A nanobody against a DUF134 domain-containing protein

The binder covers a surface made mostly of loops, where prolines and small hydrophobic side chains lie among exposed backbone groups, with a little strand alongside. This surface belongs to a DUF134 domain-containing protein from the TACK group.

Target sequence: MPRWRWRIQGRGRPPKDRLIRMALRGLVFAPLDNAGVPLQSPPIYLRPDEFEALRLVYLEGKTQEEAANMMRVSRGTLWRALDSGRKKVVQALVERRPLIVGS

Starting nanobody: QVQLQESGGGLVQAGGSLRLSCAASGSTSNIFLAGWYRQAPGKQRELVAAIASGGGTIYANSVKGRFTISRDNAANTVYLQMNSLKPEDTAVYYCNVNGIDESGMFRGYWGQGTQVTVSS

A model of the two together, with the target as the first chain:
């Protein structure tokens, strides 16, 4: 079972009918061209657990152990989310690709 | 693929109002960003207003307080309410929508443009 599931349950899907009809609720960070038009490119998907790990450690200043406890995952699982998540963010910047967060 | 149908343009006197509509069909629910752009003769195309799937909006300074972008997810339609129109708002207005296509690409689609003419 995924150890990040508690965050999904706490922020879970909206009611099914509303979610299906309301489209996506996630964040998008899209690079623009000189005319302010979003670039067309393959997106990068940042998982909710990757986003949360990055937020706790780099924005909130938690240690990896504290963040792992808060997310109710092992330190190893937390580290893998950090490693994967930060690579995705940097890739989006370097390759000028949209970063799509959450679901 | 996404097909866009723009409507609502036309001729109006200064101080008047118009409501532009951009109905998207074909693709269903993956529109992340939508916006209106305009291009006057001899000028570069410029962003007028944009709306993100989360509801955030931005506006060009020249239209702030006069124009309102909105969307109706059930109708898959993006609107631009244009109030207090001025002759300098005269332009062709283009709808742009952006989302994930069937191949997994983040892709933008453009309407054909609708003429807005504001007489003094």
């Amino acid at each position: 079972m995924p150890r990040w599931r508690w965050r999904i349950q706490g922020r879970g899907r909206p009611p099914k009918d509303r979610l299906i009809r309301m489209a996506l609720r996630g964040l998008v960070f899209a690079p623009l061209d000189n005319a302010g038009v979003p670039l067309q490119s393959p997106p990068i998907y940042l998982r909710p657990d990757e986003f949360e790990a990055l937020r706790l450690v780099y924005l909130e200043g938690k240690t990896q152990e504290e963040a792992a406890n808060m997310m109710r995952v092992s330190r190893g699982t937390l580290w893998r989310a950090l490693d994967s998540g930060r690579k995705k963010v940097v890739q989006a910047l370097v390759e000028r690709r949209p970063l799509i967060v959450g679901s | 693929q996404v097909q866009l149908q723009e409507s609502g343009g036309g001729l109006v006197q200064a101080g008047g109002s118009l409501r532009l509509s951009c109905a998207a069909s074909g693709s269903t629910s993956n529109i992340f960003l939508a916006g209106w752009y305009r291009q006057a003769p001899g000028k570069q195309r410029e962003l007028v207003a944009a709306i993100a799937s989360g509801g955030g909006t931005i506006y060009a300074n020249s239209v702030k307080g006069r124009f309102t972008i909105s969307r109706d997810n059930a109708a898959n339609t993006v609107y631009l309410q244009m109030n207090s129109l001025k002759p300098e708002d005269t332009a062709v207005y283009y709808c742009n929508v952006n989302g994930i296509d069937e191949s997994g690409m983040f892709r933008g689609y453009w309407g054909q443009g609708t003429q807005v003419t504001v007489s003094s």

Residues are numbered sequentially along each chain, not by an antibody scheme. All structures and effects described here come from computation, not experiment. Each trial alters the incumbent, the best design so far, and is compared with it.

Trial 1. The swaps are F32L in CDR1, where Phe32 packs against target Val28 and Ile100, and G104V in CDR3, where Gly104 grazes target Pro43. Predicted affinity holds about level, and neither is kept. Leu32 now meets target Ala23 and Leu24, and Val104 meets Lys16. However, the binder's Ile100 leaves the target's Ile100, and binder Arg107 loses its hydrogen bond to Gln40, so gains and losses may cancel.

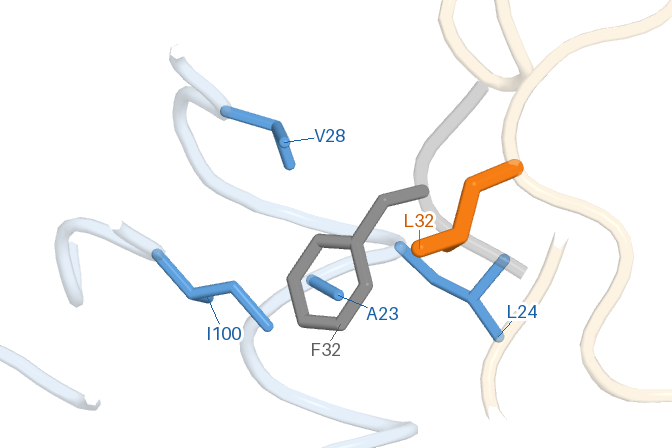
F32L with the old side chain in gray, the new in orange, and target Ala23, Leu24, Val28 and Ile100 in blue. In every panel, a dashed line is a polar contact in that particular model; only those that persist from model to model count as bonds in the text.

Trial 2. I100V shortens a CDR3 side chain that rests on target Pro43 and Ile100. The calculation shows no clear preference, so the incumbent stays. Valine only brushes those residues and Tyr45, while binder Phe106 gains contact with target Val28, perhaps compensating for the missing methyl group.

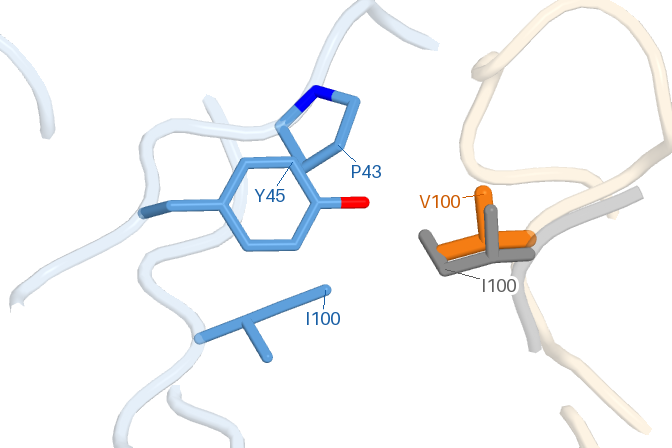
I100V beside target Pro43, Tyr45 and Ile100.

Trial 3. G104D and M105F change neighbors in CDR3. Gly104 hardly reaches target Pro43, while Met105 lies against Ser41 and Pro42. Predicted affinity rises, and both swaps are carried forward. In a shifted pose, Asp104 packs against and hydrogen-bonds to target Tyr45, and Phe105 covers Gln40 as well as Ser41 and Pro42. Target Gln40 trades its hydrogen bond with binder Arg107 for one with the backbone of Gly108. A carboxylate suits a tyrosine hydroxyl, and an aromatic ring suits proline, so either swap could contribute.

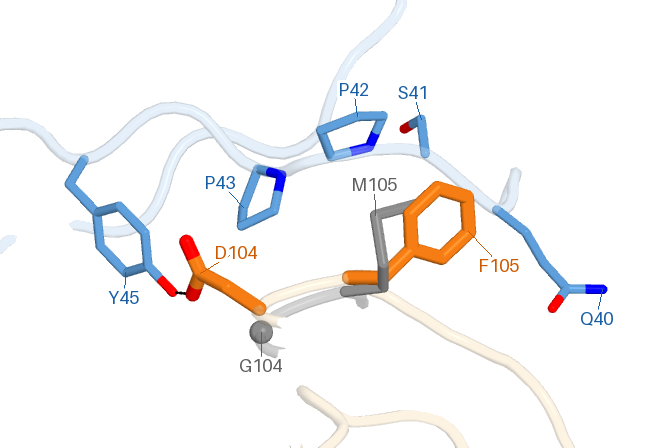
G104D and M105F with target Gln40, Ser41, Pro42, Pro43 and Tyr45.

Trial 4. G99L replaces a CDR3 glycine with no stable target contact, while I100V trims the side chain lying on target Pro43 and Ile100. The pair is predicted to improve binding and joins the incumbent. The pose moves, but Leu99 finds no lasting partner and Val100 touches the target only lightly, so contacts do not explain the gain. Leucine might restrict the loop's flexibility, although it is never tested alone, and I100V was neutral only in an earlier background.

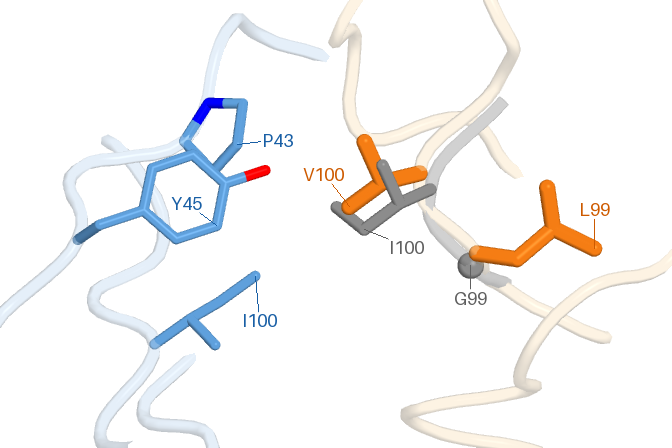
G99L and I100V near target Pro43, Tyr45 and Ile100.

Trial 5. F105R and F106Y alter two CDR3 rings. Phe105 covers target Gln40 through Pro42, while Phe106 contacts Ala30 and Pro98 and shares a backbone hydrogen bond with Ser41. Predicted affinity falls sharply, and the pair is dropped. No reliable complex emerges, so new contacts cannot be read. A charge or an added hydroxyl may be costly against these largely nonpolar partners, but the two effects cannot be separated.

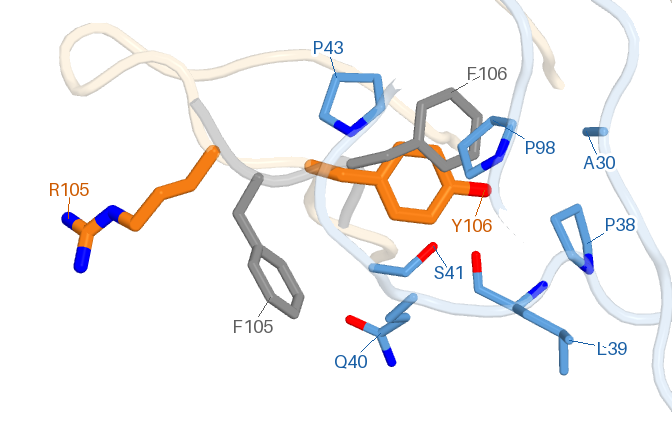
F105R and F106Y with target Ala30, Gln40, Ser41 and Pro98.

Trial 6. R107L puts a hydrophobic side chain in place of a CDR3 arginine that now only skims target Gln40. The variant scores far below the incumbent and is discarded. Its placement on the target is uncertain, and so faint a contact cannot account for the loss. Arginine may instead support the loop's shape or provide a useful charge.

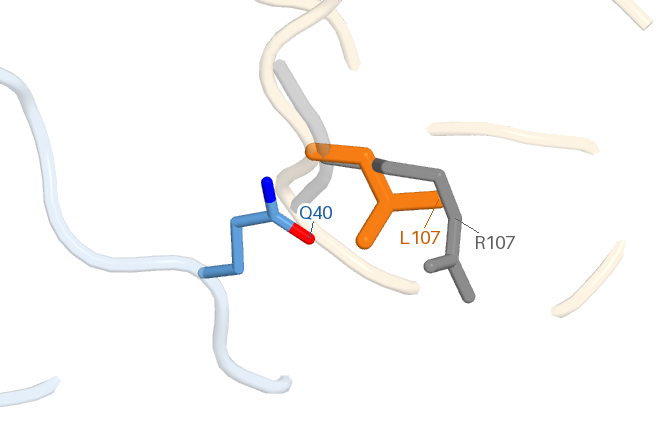
R107L next to target Gln40.

Trial 7. N96G removes a side chain at the base of CDR3 that lightly touches target Pro38. The swap is disfavored by the calculation and is not kept. Gly96 has no persistent contact, and the binder repositions, gaining a backbone hydrogen bond between its Leu47 and target Ala35. Glycine may loosen the loop's base at a cost this bond does not repay.

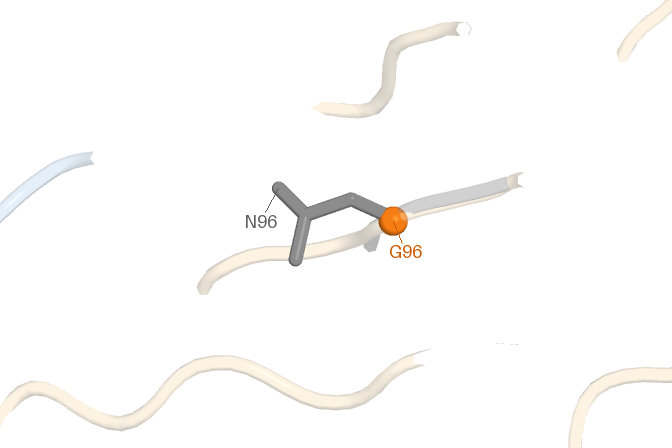
N96G, with no target residue close enough to be drawn.

Trial 8. V100W enlarges the residue that brushes target Pro43, Tyr45 and Ile100, and G108S adds a side chain where the CDR3 backbone bonds to Gln40. Together they are predicted to impair binding severely, and both are set aside. The model finds no dependable binding mode. Tryptophan may be too bulky, or position 108 may need glycine's backbone freedom.

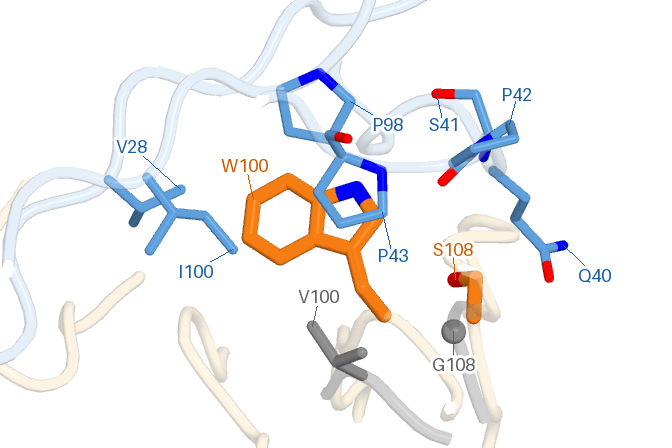
V100W and G108S with target Gln40, Pro43 and Ile100.

Trial 9. F106Y adds a hydroxyl to the ring against target Ala30 and Pro98, while R107G removes the side chain grazing Gln40. Predicted affinity decreases steeply, leaving the incumbent in place. The docking is too uncertain to interpret. Tyr106 also appears in trial 5, which casts suspicion on it, but losing Arg107 could be enough.

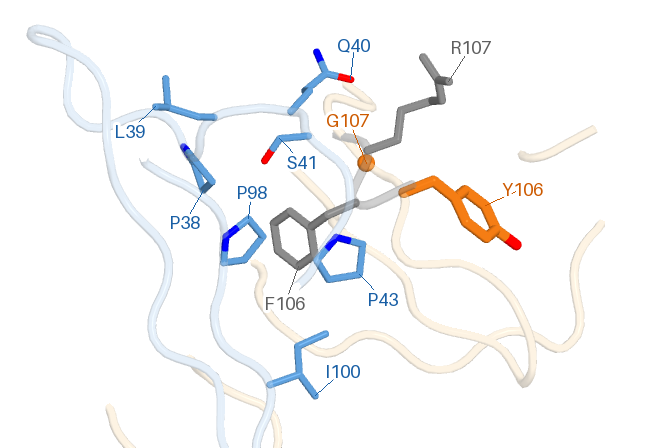
F106Y and R107G near target Gln40, Ser41 and Pro98.

Trial 10. R107L and G108D change both CDR3 residues beside target Gln40, which the arginine barely reaches and the glycine binds through its backbone. The calculation strongly disfavors the pair, and neither is retained. No trustworthy pose results. Because R107L alone does similar damage, this says little about Asp108.

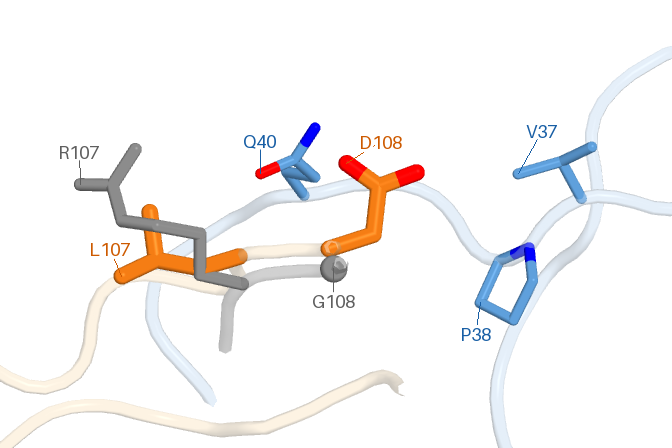
R107L and G108D beside target Val37, Pro38 and Gln40.

Trial 11. S53T adds a methyl group to the CDR2 serine that hydrogen-bonds to the backbone of target Gly26. Predicted affinity is essentially unchanged, and serine stays. The pose shifts, and Thr53 packs against Gly26 without the hydrogen bond, apparently an even exchange.

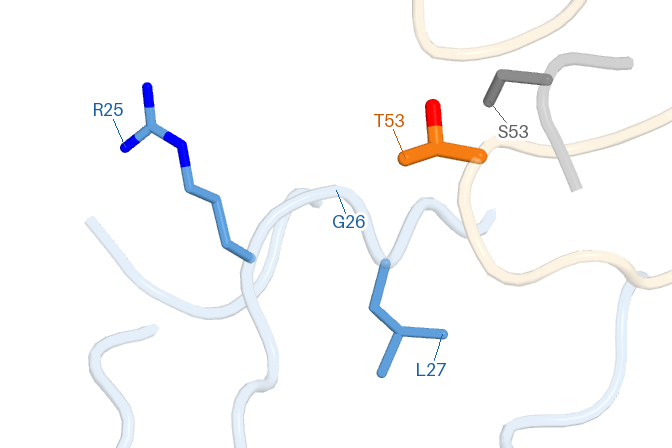
S53T with target Arg25, Gly26 and Leu27.

Trial 12. F106K substitutes a flexible, charged chain for the ring that contacts target Ala30 and Pro98, at the position whose backbone pairs with Ser41. A large fall in predicted affinity follows, and the swap is rejected. The complex cannot be modelled with confidence. This single swap suggests that the site needs a nonpolar ring, whose packing may also hold the backbone pairing in place.

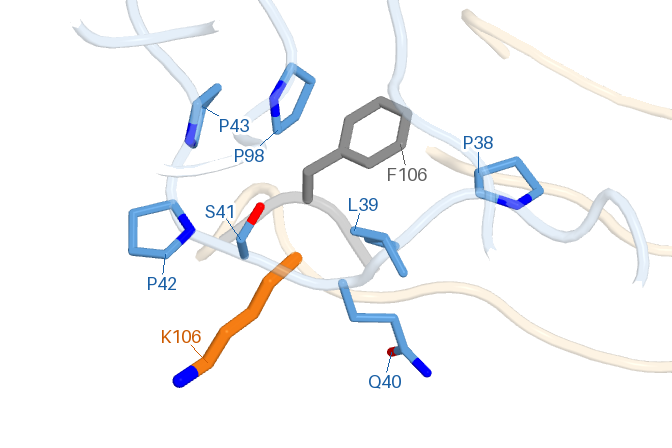
F106K among target Gln40, Ser41, Pro43 and Pro98.

Trial 13. L33I moves the branch point of a CDR1 side chain that sits on target Pro38. The variant scores above the incumbent and replaces it. Ile33 keeps Pro38 and also reaches target Val28. With size and hydrophobicity nearly unchanged, a closer fit to this nonpolar patch is the likely reason.

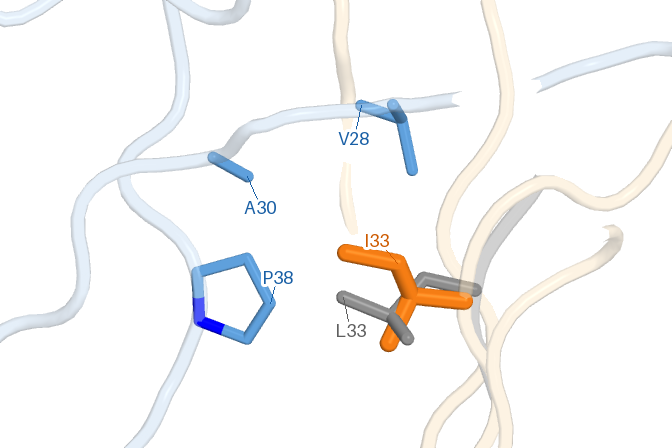
L33I with target Val28, Ala30 and Pro38.

Trial 14. I33A cuts back the side chain spanning target Val28 and Pro38, and R107S shortens the one skimming Gln40. The combination is predicted to impair binding greatly and is not adopted. No convincing arrangement is found. Alanine is probably too short to span the patch, although every variant lacking Arg107 fares this poorly.

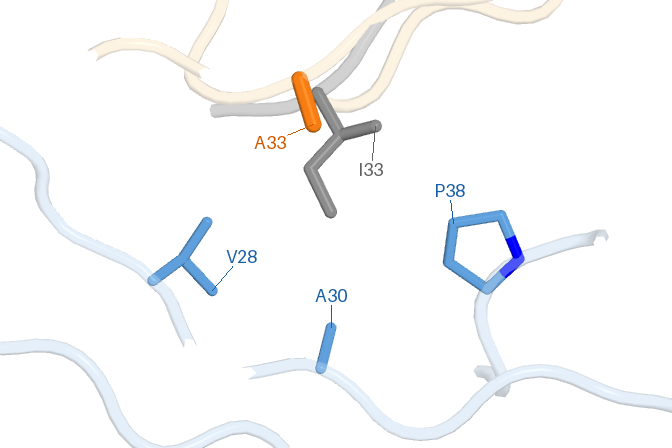
I33A beside target Val28, Ala30 and Pro38.

Trial 15. V100A shrinks a residue that now packs against target Pro43, while D104E lengthens the acid bonded to Tyr45. Predicted affinity falls a long way, so the incumbent stands. The binder's position is unresolved. Alanine may leave a gap, or glutamate may misplace the carboxylate, and neither is tested alone.

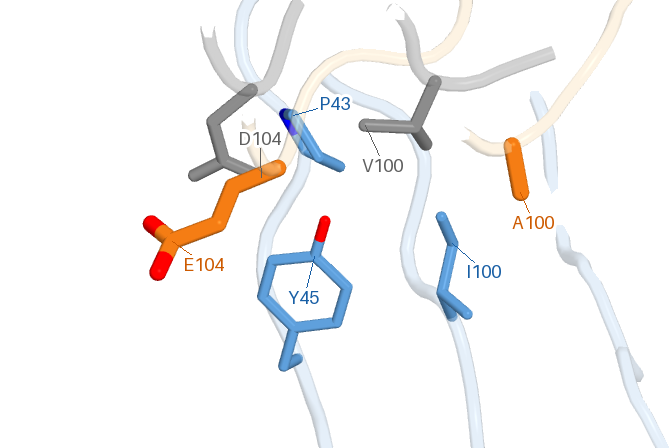
V100A and D104E with target Pro43, Tyr45 and Ile100.

Trial 16. G54I adds bulk at a CDR2 position without a steady target partner. F106T replaces the residue that rests on target Pro98 and pairs with the Ser41 backbone. This design scores well below the incumbent, a large loss, and is dropped. It yields no credible pose. Losing the ring fits the other results at position 106, though Ile54 may share responsibility.

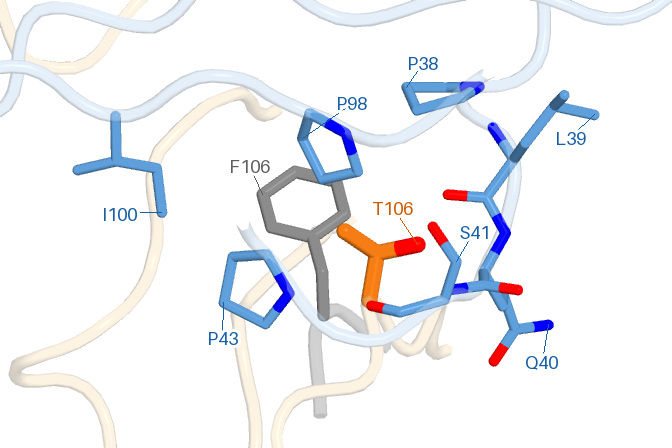
F106T near target Gln40, Ser41, Pro43 and Pro98.

The best design overall comes from trial 13 and carries L33I, G99L, I100V, G104D and M105F. It scores far above the starting nanobody, and its interface is predicted with confidence.

Final nanobody: QVQLQESGGGLVQAGGSLRLSCAASGSTSNIFIAGWYRQAPGKQRELVAAIASGGGTIYANSVKGRFTISRDNAANTVYLQMNSLKPEDTAVYYCNVNLVDESDFFRGYWGQGTQVTVSS

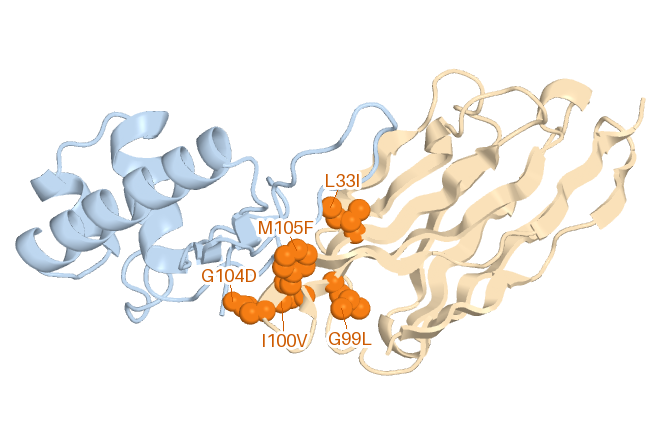
The final complex, with the target in pale blue, the binder in pale orange, and side chains that differ from the start as orange spheres.

For this target, the predictions favor close-fitting hydrophobic side chains supported by a few hydrogen bonds. In CDR1, Phe32 covers target Gly26, Val28 and Ile100, while isoleucine is preferred to leucine at 33 for bridging Val28 and Pro38. Binder Tyr37, Asn98 and Trp110, never varied, hold the target's Gly36 to Pro38 stretch. Serine and threonine both suit position 53 beside target Gly26.

In CDR3, the favored combination has Leu99, a medium aliphatic residue at 100 against target Pro43, Asp104 bonded to Tyr45, and Phe105 over Gln40 to Pro42. Phe106 packs on target Pro98, and the backbones of binder residues 106 and 108 bond to Ser41 and Gln40, respectively.

The calculations argue against polar or charged replacements for Phe106, glycine at 96, and replacing Arg107, even though the last two positions barely touch the target. Very large or small residues at 100, and side chains at 108, also look risky, but that evidence comes only from paired swaps.